Student: How can an antibody grip a mostly helical surface where aromatic rings sit among charged side chains? That is the problem posed by this site on CowN, the N(2)-fixation sustaining protein from Vibrio.

The target sequence is: MTMQTTIVRTQSQYSPISDEVKTEEMLDRVLGLIDNFKQDNKFWQHFKQKAIAMKNGQGPKTDAQFLLHSNVYYLRELFEDCEDEEGLNILEELERDCF

The starting antibody Fv is: VH: QVQLVQSGAEVKKPGSSVKVSCKASGGFSAADDVGWVRQAPGQGLEWVGSVHLMFDITNYARKFQGRVTITADKSSNIAYMELTSLRFEDTAVYYCARAIFGVHRGGGNPENLYFIVWGQGTTVTVSS VL: QSALTQPPSASGSPGQSVTISCTGTYNDIGRLKYVSWYQQHAGKVPKLMIFEVSKRASGVPDRFSGSKSGNTASLTVSGLQAEDEADYYCSSFVFSSDKWVFGGGTKLTVL

Here is the predicted structure of the unmutated complex.
């Protein structure tokens, strides 16, 4: 912990709930990109179907993380193709903190 | 060490079919991509197709589209490649190989986006 | 599919360096950030040497190196040894079509 962490600790990345929020944020972001740019793509349509099932309670949160870390190279290509720098940053945080 | 063990050599007539098996000794992961690569005598490596196990998505090289079917039985940890309407030029060694599109938890040995584990190959000879 | 072009042969004397090229013909392949290189000795299965353009697989000597510039990836074998005589293949995954592609292969001869 740095002196900055001691002073400014609200909304810090050390919150246990923030990892689940980041996972849900990533899934929502990816679903949006699929809907806008990948409607005719076989891989992304299957990914979308699985992600929606998970959001509807058809699996625990750890299944969502497995879906993400098992497809990191596809996710990177998606964000690069769509020029989504914020998505790349969130993915990097997930790889560091959760994967 | 994980190994891919393939079925034995086959001699087939033109117009027939062949089904080659590939068993993963340590089992397949849902994250695995199982690819099939062939090599005709004196020729280079040629990708035939693959199956992405998480979604059961198959992809085939254009020249094999319509003649090849790739499947996997996750309960037995065996993947299959079936090639129909065999021609003389289908004579080759057929390899199965494993790849993944993700990262290992904890940053272990990377096995991403390349074929690190190969089966021993199955020789298919098409002759009249 | 010949989306990756390699010279059919290359040669060098022991101790020299040899570079084998792999040139993409598509935009996705032309980025070449996920290029891998395989070594195949006669009668043997292929062995991964280089992945992600420049990373060596476990157990591969550091005299094998990979690089890229534009649409061309390169495998360089320095300090050439007799056992380096083999066929070398580049490969990549094409995300736009979900397909693997192999180069045509380069026979490396040690003189």
């Amino acid at each position: 912990m740095t002196m900055q962490t001691t002073i400014v600790r609200t909304q810090s990345q050390y919150s246990p709930i923030s990892d689940e929020v980041k996972t849900e944020e990533m899934l929502d972001r990816v679903l949006g990109l699929i809907d806008n740019f990948k409607q005719d793509n076989k891989f992304w349509q299957h990914f979308k179907q699985k992600a929606i099932a998970m959001k509807n309670g058809q699996g625990p949160k750890t299944d969502a993380q497995f879906l993400l870390h098992s497809n990191v190279y596809y996710l990177r290509e998606l964000f690069e193709d769509c020029e989504d720098e914020e998505g790349l940053n969130i993915l990097e945080e997930l790889e560091r903190d959760c994967f | 060490q994980v190994q891919l063990v393939q079925s034995g050599a086959e001699v087939k007539k033109p117009g027939s079919s062949v089904k080659v098996s590939c068993k993963a000794s340590g089992g397949f992961s849902a994250a695995d991509d199982v690819g099939w690569v062939r090599q005709a005598p004196g020729q280079g490596l040629e990708w035939v197709g693959s199956v992405h196990l998480m979604f059961d998505i198959t992809n085939y090289a254009r020249k094999f589209q319509g003649r090849v079917t790739i499947t996997a039985d996750k309960s037995s940890n065996i993947a299959y490649m079936e090639l129909t309407s065999l021609r003389f030029e289908d004579t080759a060694v057929y390899y199965c190989a494993r790849a993944i599109f993700g990262v290992h938890r904890g940053g272990g040995n990377p096995e991403n986006l390349y074929f690190i584990v190969w089966g021993q190959g199955t020789t298919v000879t098409v002759s009249s | 599919q010949s989306a990756l072009t390699q010279p059919p042969s290359a040669s060098g004397s022991p101790g020299q360096s040899v570079t084998i090229s792999c040139t993409g013909t598509y935009n996705d392949i032309g980025r070449l950030k996920y290029v891998s290189w395989y070594q195949q000795h006669a009668g043997k299965v292929p062995k991964l040497m280089i992945f992600e353009v420049s990373k060596r697989a476990s157990g591969v000597p550091d005299r094998f190196s990979g690089s890229k510039s534009g649409n061309t990836a390169s495998l360089t074998v320095s300090g050439l040894q007799a056992e380096d005589e083999a066929d070398y293949y580049c490969s990549s995954f094409v995300f736009s079509s979900d397909k693997w592609v192999f180069g045509g292969g380069t026979k490396l001869t040690v003189l």

Tutor: Every structure and effect we discuss is computed, not measured. Numbering is sequential along each chain; binder residues carry VH or VL, and unmarked residues are the target's. Initially, CDR-H2 covers the patch around Phe43, CDR-H3 pairs with the backbone around Ser70, and VL meets Tyr73, Tyr74 and nearby acidic residues.

Student: The first trial is VH p.Ser29Phe, in CDR-H1. Is it worth making?

Tutor: Probably not here; predicted binding falls sharply. The serine has no stable contact, whereas the ring rests against Lys50. The pose shifts, however, parting VH Asn112 from Tyr73 and breaking the salt bridge between VL Arg31 and Asp81. The starting design stays.

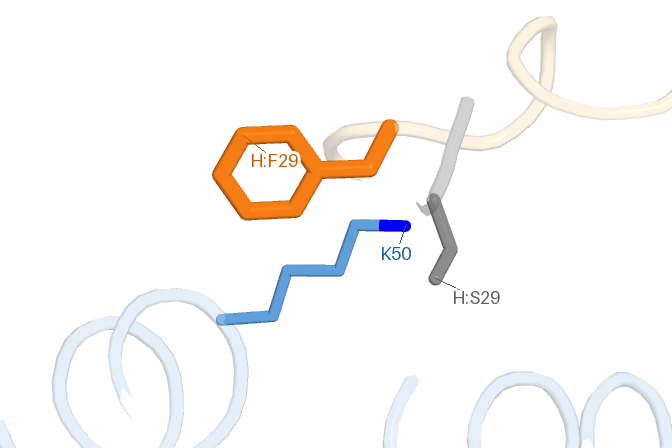
VH p.Ser29Phe near Lys50, with the old binder laid onto the new pose, the old side chain gray, the new one orange and target residues blue. Throughout, dashed lines are the polar contacts of just the one model drawn; the text counts only contacts that most of the models share.

Student: How does VH p.Asn112His, in CDR-H3, alter recognition?

Tutor: Predicted recognition is essentially unchanged. Histidine lies against Tyr73 as asparagine does, so either polar side chain seems adequate. The mutation is not kept.

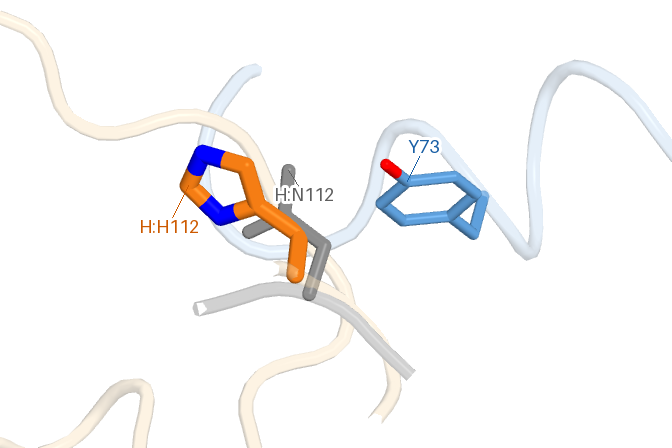
VH p.Asn112His beside Tyr73.

Student: Does VH p.Ile57His, in CDR-H2, give the target a stronger partner?

Tutor: No, a much weaker one is predicted. Both side chains touch Lys42, Phe43 and His46. VH His52 gains a hydrogen bond to Asn71 and VH Met54 reaches Leu67, but the VH Thr58 backbone loses its bond to Lys42, and VH Asn112 leaves Tyr73. A polar ring may fit this patch less well than a branched hydrocarbon.

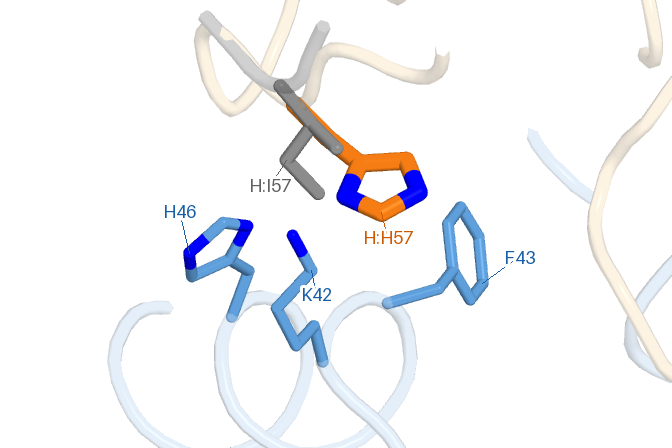
VH p.Ile57His with Lys42, Phe43 and His46.

Student: Suppose VH p.Phe55Tyr, VL p.Glu52Ala and VL p.Phe95Leu go in together. What happens?

Tutor: Binding is expected to weaken greatly, and no reliable pose emerges. Beforehand, VH Phe55 in CDR-H2 nestles among Phe43, His46, Phe47, Lys50 and Leu67. VL Glu52 in CDR-L2 hydrogen-bonds to Tyr73, while VL Phe95 in CDR-L3 covers Tyr73, Tyr74 and Glu77. This trial cannot divide the blame.

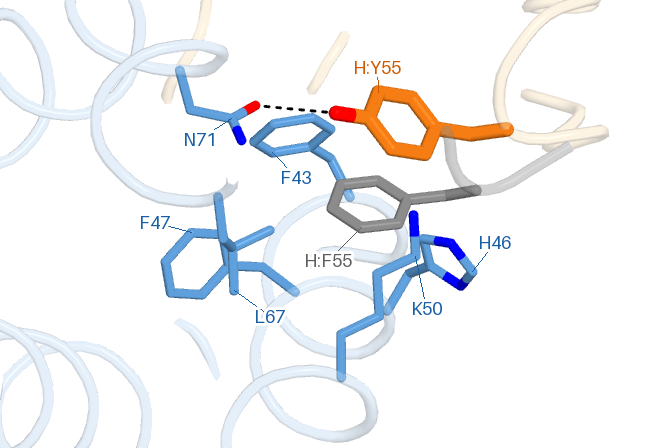
VH p.Phe55Tyr among Phe43, His46, Phe47, Lys50 and Leu67.

Student: Is VH p.Phe55Asn with VH p.Asn59Tyr and VH p.Val103Leu worthwhile?

Tutor: Probably not; predicted binding drops steeply, with no dependable placement. The aromatic ring of VH Phe55 gives way to a small amide. Bulk is also added at VH Asn59, which only grazes Lys42, and VH Val103, which touches Phe99 and bonds through its backbone to His69. Any of these could contribute.

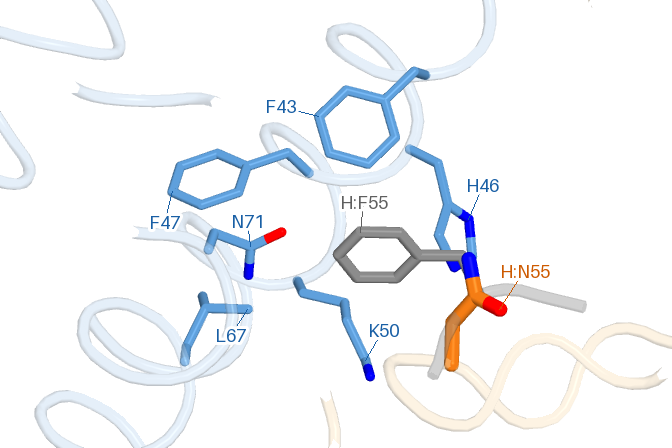
VH p.Phe55Asn among Phe43, His46, Phe47, Lys50 and Leu67.

Student: What does VH p.Phe101Leu, in CDR-H3, do to recognition?

Tutor: It worsens in the prediction. Leucine retains the contact with Tyr74 and the backbone hydrogen bond to Tyr73, but loses the one to Val72. The ring may help hold the loop where the two backbones can pair.

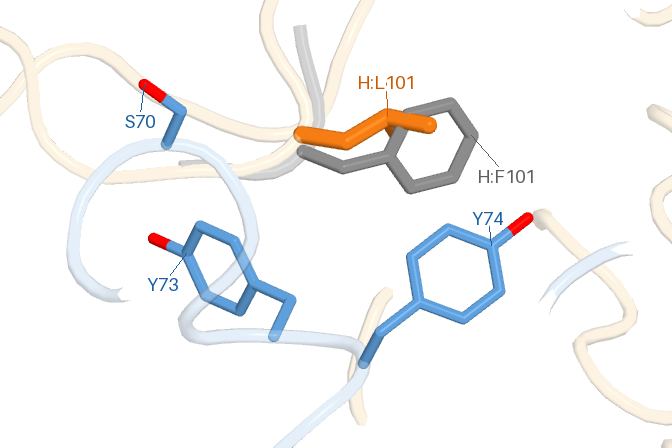
VH p.Phe101Leu with Ser70, Tyr73 and Tyr74.

Student: Do VH p.His52Glu, VH p.Phe101Leu and VL p.Phe95Trp make a stronger partner?

Tutor: No, a far weaker one is predicted, and its pose is uncertain. The leucine is already unfavorable alone. In addition, a charge replaces VH His52, which leans on Phe43, and a larger ring replaces VL Phe95 beside Tyr73 and Tyr74. Their separate costs are unknown.

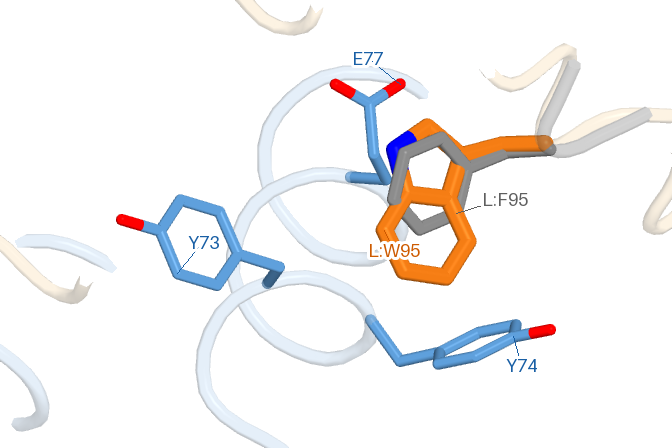
VL p.Phe95Trp, laid onto the earlier pose, with Tyr73, Tyr74 and Glu77.

Student: What if VH p.Ile57Arg is introduced?

Tutor: Modelled binding weakens severely, leaving no trustworthy pose. Isoleucine sits against Lys42, Phe43 and His46, and arginine would bring a long, positive side chain close to that lysine. Together with the histidine result, this suggests a preference for compact, nonpolar chemistry.

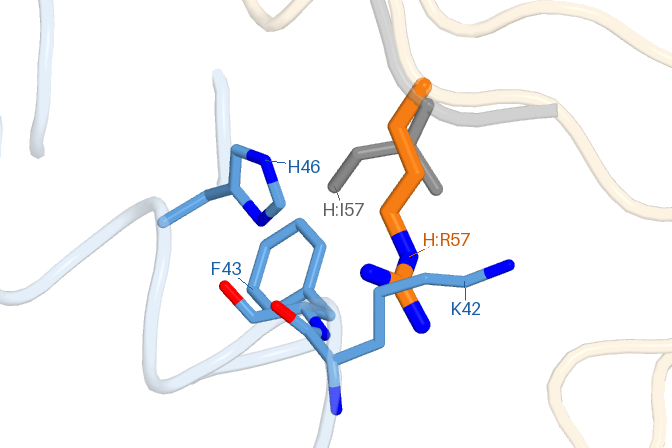
VH p.Ile57Arg, laid onto the earlier pose, with Lys42, Phe43 and His46.

Student: Is VL p.Asp98Ser, in CDR-L3, worth making?

Tutor: Probably, yes; a gain in binding is predicted. Serine gives up aspartate's packing against Tyr74 but keeps the hydrogen bond. New hydrogen bonds join VH His52 to Asn71 and the VL Ser96 backbone to Asn41. A smaller, neutral residue may let the neighboring loops settle. This becomes the best design so far, on which subsequent mutations are made.

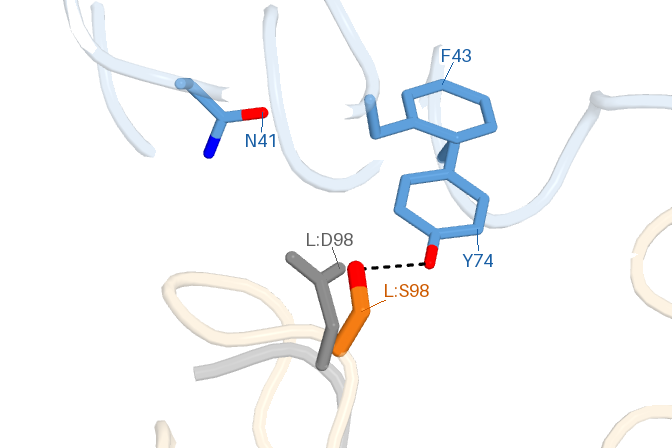
VL p.Asp98Ser with Asn41, Phe43 and Tyr74.

Student: How does VH p.Phe55Tyr alone affect recognition?

Tutor: Predicted recognition becomes much worse, and the binder has no convincing placement. Only a hydroxyl is added, so the pocket lined by Phe43, Phe47 and Leu67 may lack either room or a polar partner for it. This mutation could suffice to explain the earlier loss in the combination containing it.

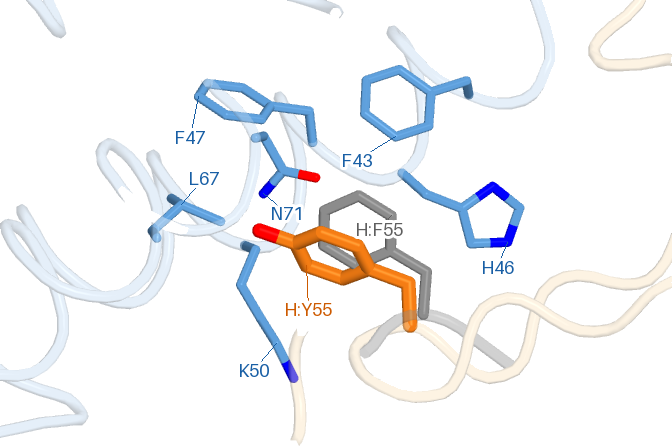
VH p.Phe55Tyr, laid onto the earlier pose, among Phe43, His46, Phe47, Lys50 and Leu67.

Student: Do VH p.Ser29Phe, VH p.Val103Thr and VH p.Asn112His make a stronger partner than the best design so far?

Tutor: No, a roughly equivalent one is predicted, so they are not kept. Threonine preserves backbone pairing with His69 but loses another bond to it, along with valine's packing against Val72 and Phe99. Neither new ring makes a lasting contact. VH His52 also loses its bond to Asn71, and VH Arg105 leaves Phe99. The contacts do not explain why these losses cost so little.

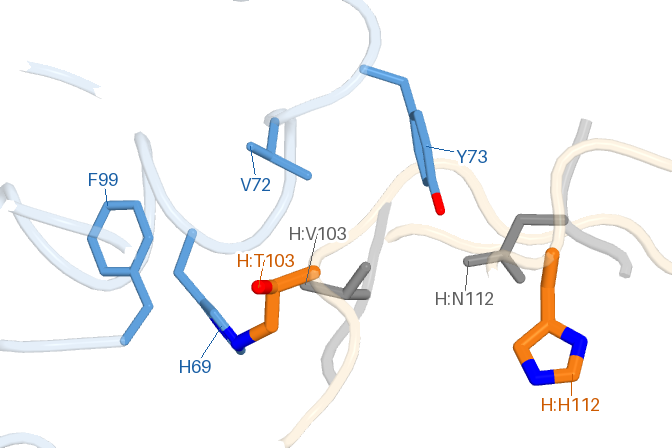
VH p.Val103Thr and VH p.Asn112His with His69, Val72, Tyr73 and Phe99.

Student: Suppose the binder takes VH p.Arg105Val, VL p.Tyr34Leu and VL p.Phe95Lys. What follows?

Tutor: Binding is expected to fall greatly, with no reliable pose to inspect. VH Arg105 in CDR-H3 ordinarily bonds to the Cys98 backbone and rests on Phe99, while VL Tyr34 in CDR-L1 and VL Phe95 both touch Tyr73. Removing a hydrogen-bond donor and two rings plausibly loosens both areas.

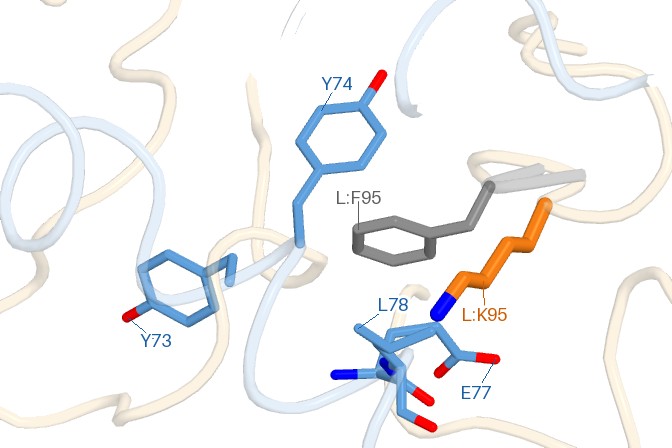
VL p.Phe95Lys, laid onto the earlier pose, with Tyr73, Tyr74, Glu77 and Leu78.

Student: Would VH p.Gly106Val, VL p.Glu52Ile and VL p.Phe95Tyr pay off?

Tutor: Probably not; predicted binding is far poorer. Valine loses glycine's backbone bond with Phe99, isoleucine trades a hydrogen bond to Tyr73 for packing, and VH Asn59 loses a bond to Lys42. Tyrosine keeps the old ring's contacts and adds a backbone hydrogen bond with Glu77, while VH His52 reaches Tyr74. The lost polar contacts may outweigh these additions.

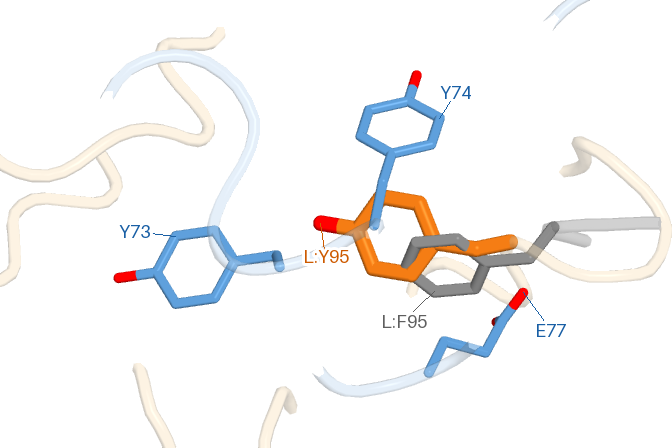
VL p.Phe95Tyr with Tyr73, Tyr74 and Glu77.

Student: How do VH p.Met54Asp, VH p.Arg105Leu and VL p.Tyr34Phe change recognition?

Tutor: It deteriorates sharply in the prediction, and the pose is unresolved. Aspartate puts a charge where methionine meets Phe66, leucine's side chain cannot bond to the Cys98 backbone, and phenylalanine removes a hydroxyl from a ring beside Tyr73. No single cause is isolated.

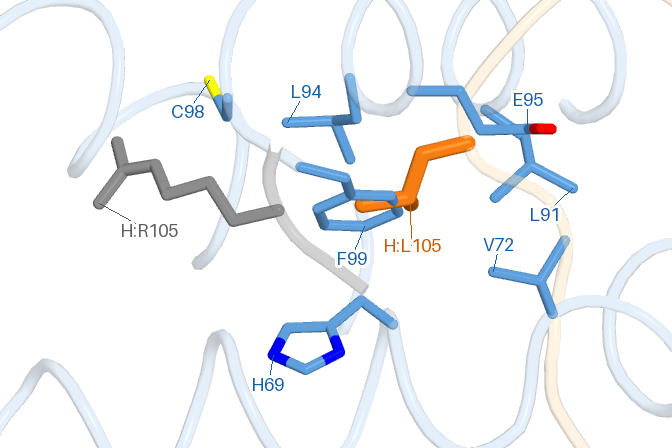
VH p.Arg105Leu, laid onto the earlier pose, near His69, Val72, Cys98 and Phe99.

Student: Does VL p.Ile29Val, in CDR-L1, yield a stronger partner?

Tutor: No, predicted binding is about the same. Neither residue holds a contact with the target, which probably explains why trimming a carbon matters little. Isoleucine stays.

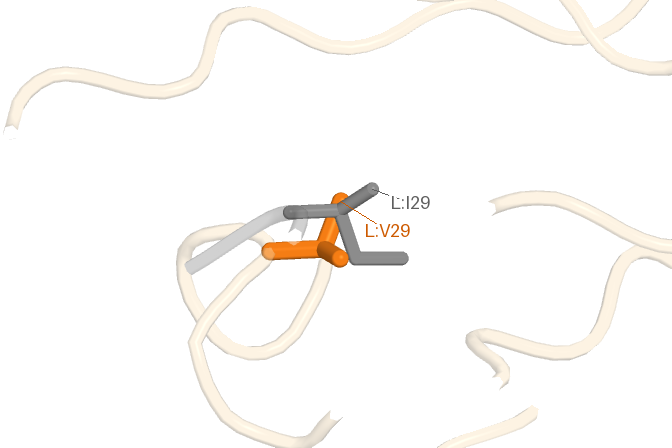
VL p.Ile29Val, with no target residue close enough to draw.

Student: What happens with VH p.Phe101Asp, VH p.Val103His and VH p.Asn112Glu?

Tutor: Binding is predicted to weaken. The old CDR-H3 residues pair with the backbone of His69, Val72 and Tyr73 and touch nearby rings; none of their replacements engages consistently. The pose moves, and the bonds from VH Gly102 to Ser70 and VH His52 to Asn71 disappear. Such polar replacements may suit this aromatic surface poorly.

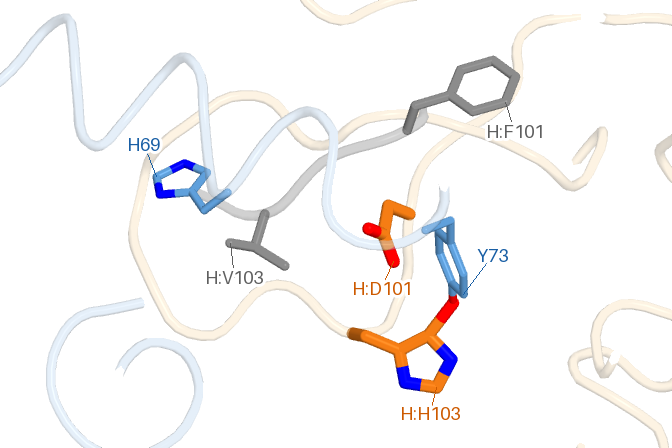
VH p.Val103His and VH p.Phe101Asp near His69 and Tyr73, with the old binder laid onto the new pose.

Student: Is VH p.Ser29Phe alone worthwhile, now that VL Ser98 is present?

Tutor: Not for binding; little change is expected, and it is not kept. Serine just brushes Phe66, and phenylalanine finds no stable partner. Its earlier penalty therefore seems to depend on the surrounding design and pose.

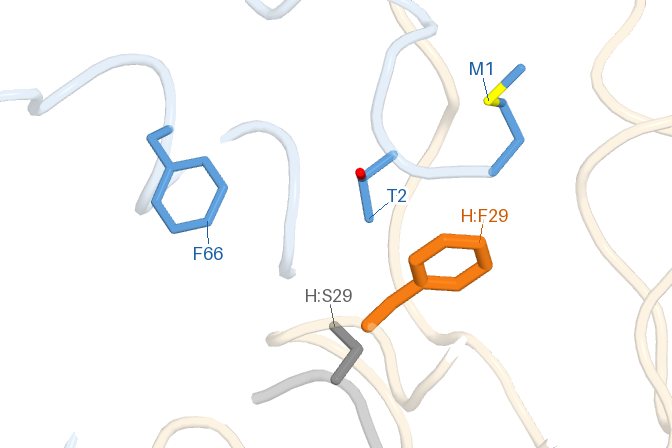
VH p.Ser29Phe with Met1, Thr2 and Phe66.

Student: How do VH p.Ser29Phe, VH p.His52Tyr and VH p.Thr58Ala together alter recognition?

Tutor: Predicted recognition improves, and all three are kept. In CDR-H2, tyrosine retains histidine's contact with Phe43 and hydrogen bond to Asn71, and alanine retains the backbone bond to Lys42. VH Phe29 remains unengaged, while VH Ile57 loses touch with Phe43. The contacts do not explain the gain. Since the phenylalanine alone is neutral, the CDR-H2 pair may be responsible, but neither mutation is isolated.

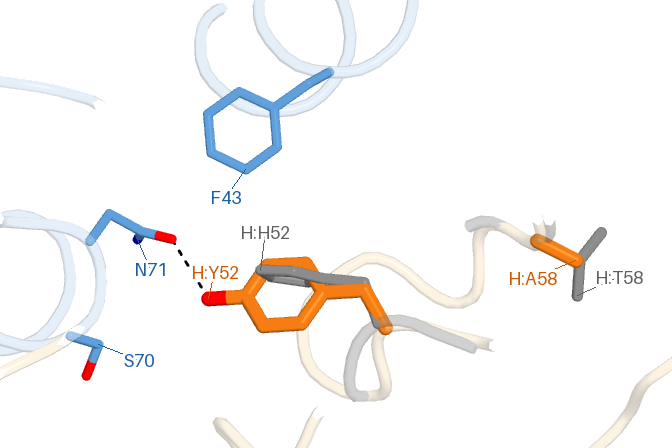
VH p.His52Tyr and VH p.Thr58Ala with Phe43, Ser70 and Asn71.

Student: Which design is best overall?

Tutor: The one carrying VL p.Asp98Ser, VH p.Ser29Phe, VH p.His52Tyr and VH p.Thr58Ala. It is predicted to bind far better than the start, with a confidently modelled interface.

Its sequence is: VH: QVQLVQSGAEVKKPGSSVKVSCKASGGFFAADDVGWVRQAPGQGLEWVGSVYLMFDIANYARKFQGRVTITADKSSNIAYMELTSLRFEDTAVYYCARAIFGVHRGGGNPENLYFIVWGQGTTVTVSS VL: QSALTQPPSASGSPGQSVTISCTGTYNDIGRLKYVSWYQQHAGKVPKLMIFEVSKRASGVPDRFSGSKSGNTASLTVSGLQAEDEADYYCSSFVFSSSKWVFGGGTKLTVL

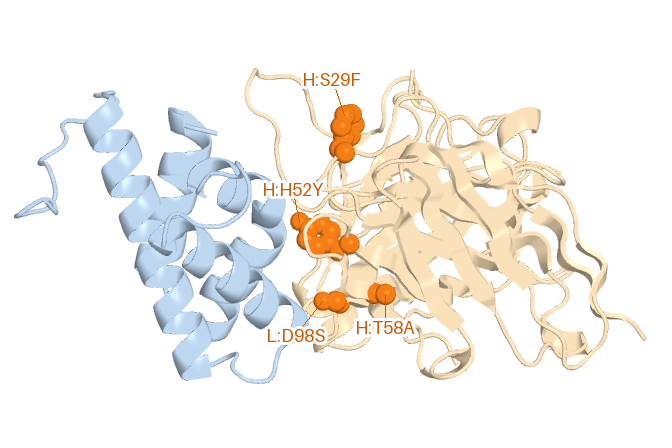
The whole final complex, with the target pale blue, the binder pale orange and side chains that differ from the start as orange spheres.

Student: So what does this target want from a binder?

Tutor: The predictions favor a largely nonpolar CDR-H2 face: VH Phe55 among Phe43, Phe47 and Leu67, VH Ile57 against Lys42 and His46, and VH Met54 on Phe66. Beside them, VH Tyr52 combines ring packing with a hydrogen bond to Asn71. In CDR-H3, they favor backbone pairing through VH positions 101 to 103, with phenylalanine over leucine at VH 101, while VH Arg105 reaches the target's C-terminal backbone.

In the favored design, VL Tyr34, VL Phe93 and VL Phe95 surround Tyr73 and Tyr74, with hydrogen bonds from VL Glu52 and the small, neutral VL Ser98. VL Arg31 and VL Lys33 meet Glu77, Glu80 and Asp81, although no trial varies those basic residues.

The clearest things to avoid are a hydroxyl on VH Phe55 and histidine or arginine at VH 57. Every combination replacing VL Phe95, VL Glu52 or VH Arg105 is also predicted to bind much worse, so they are sensible to retain, though their individual contributions remain uncertain.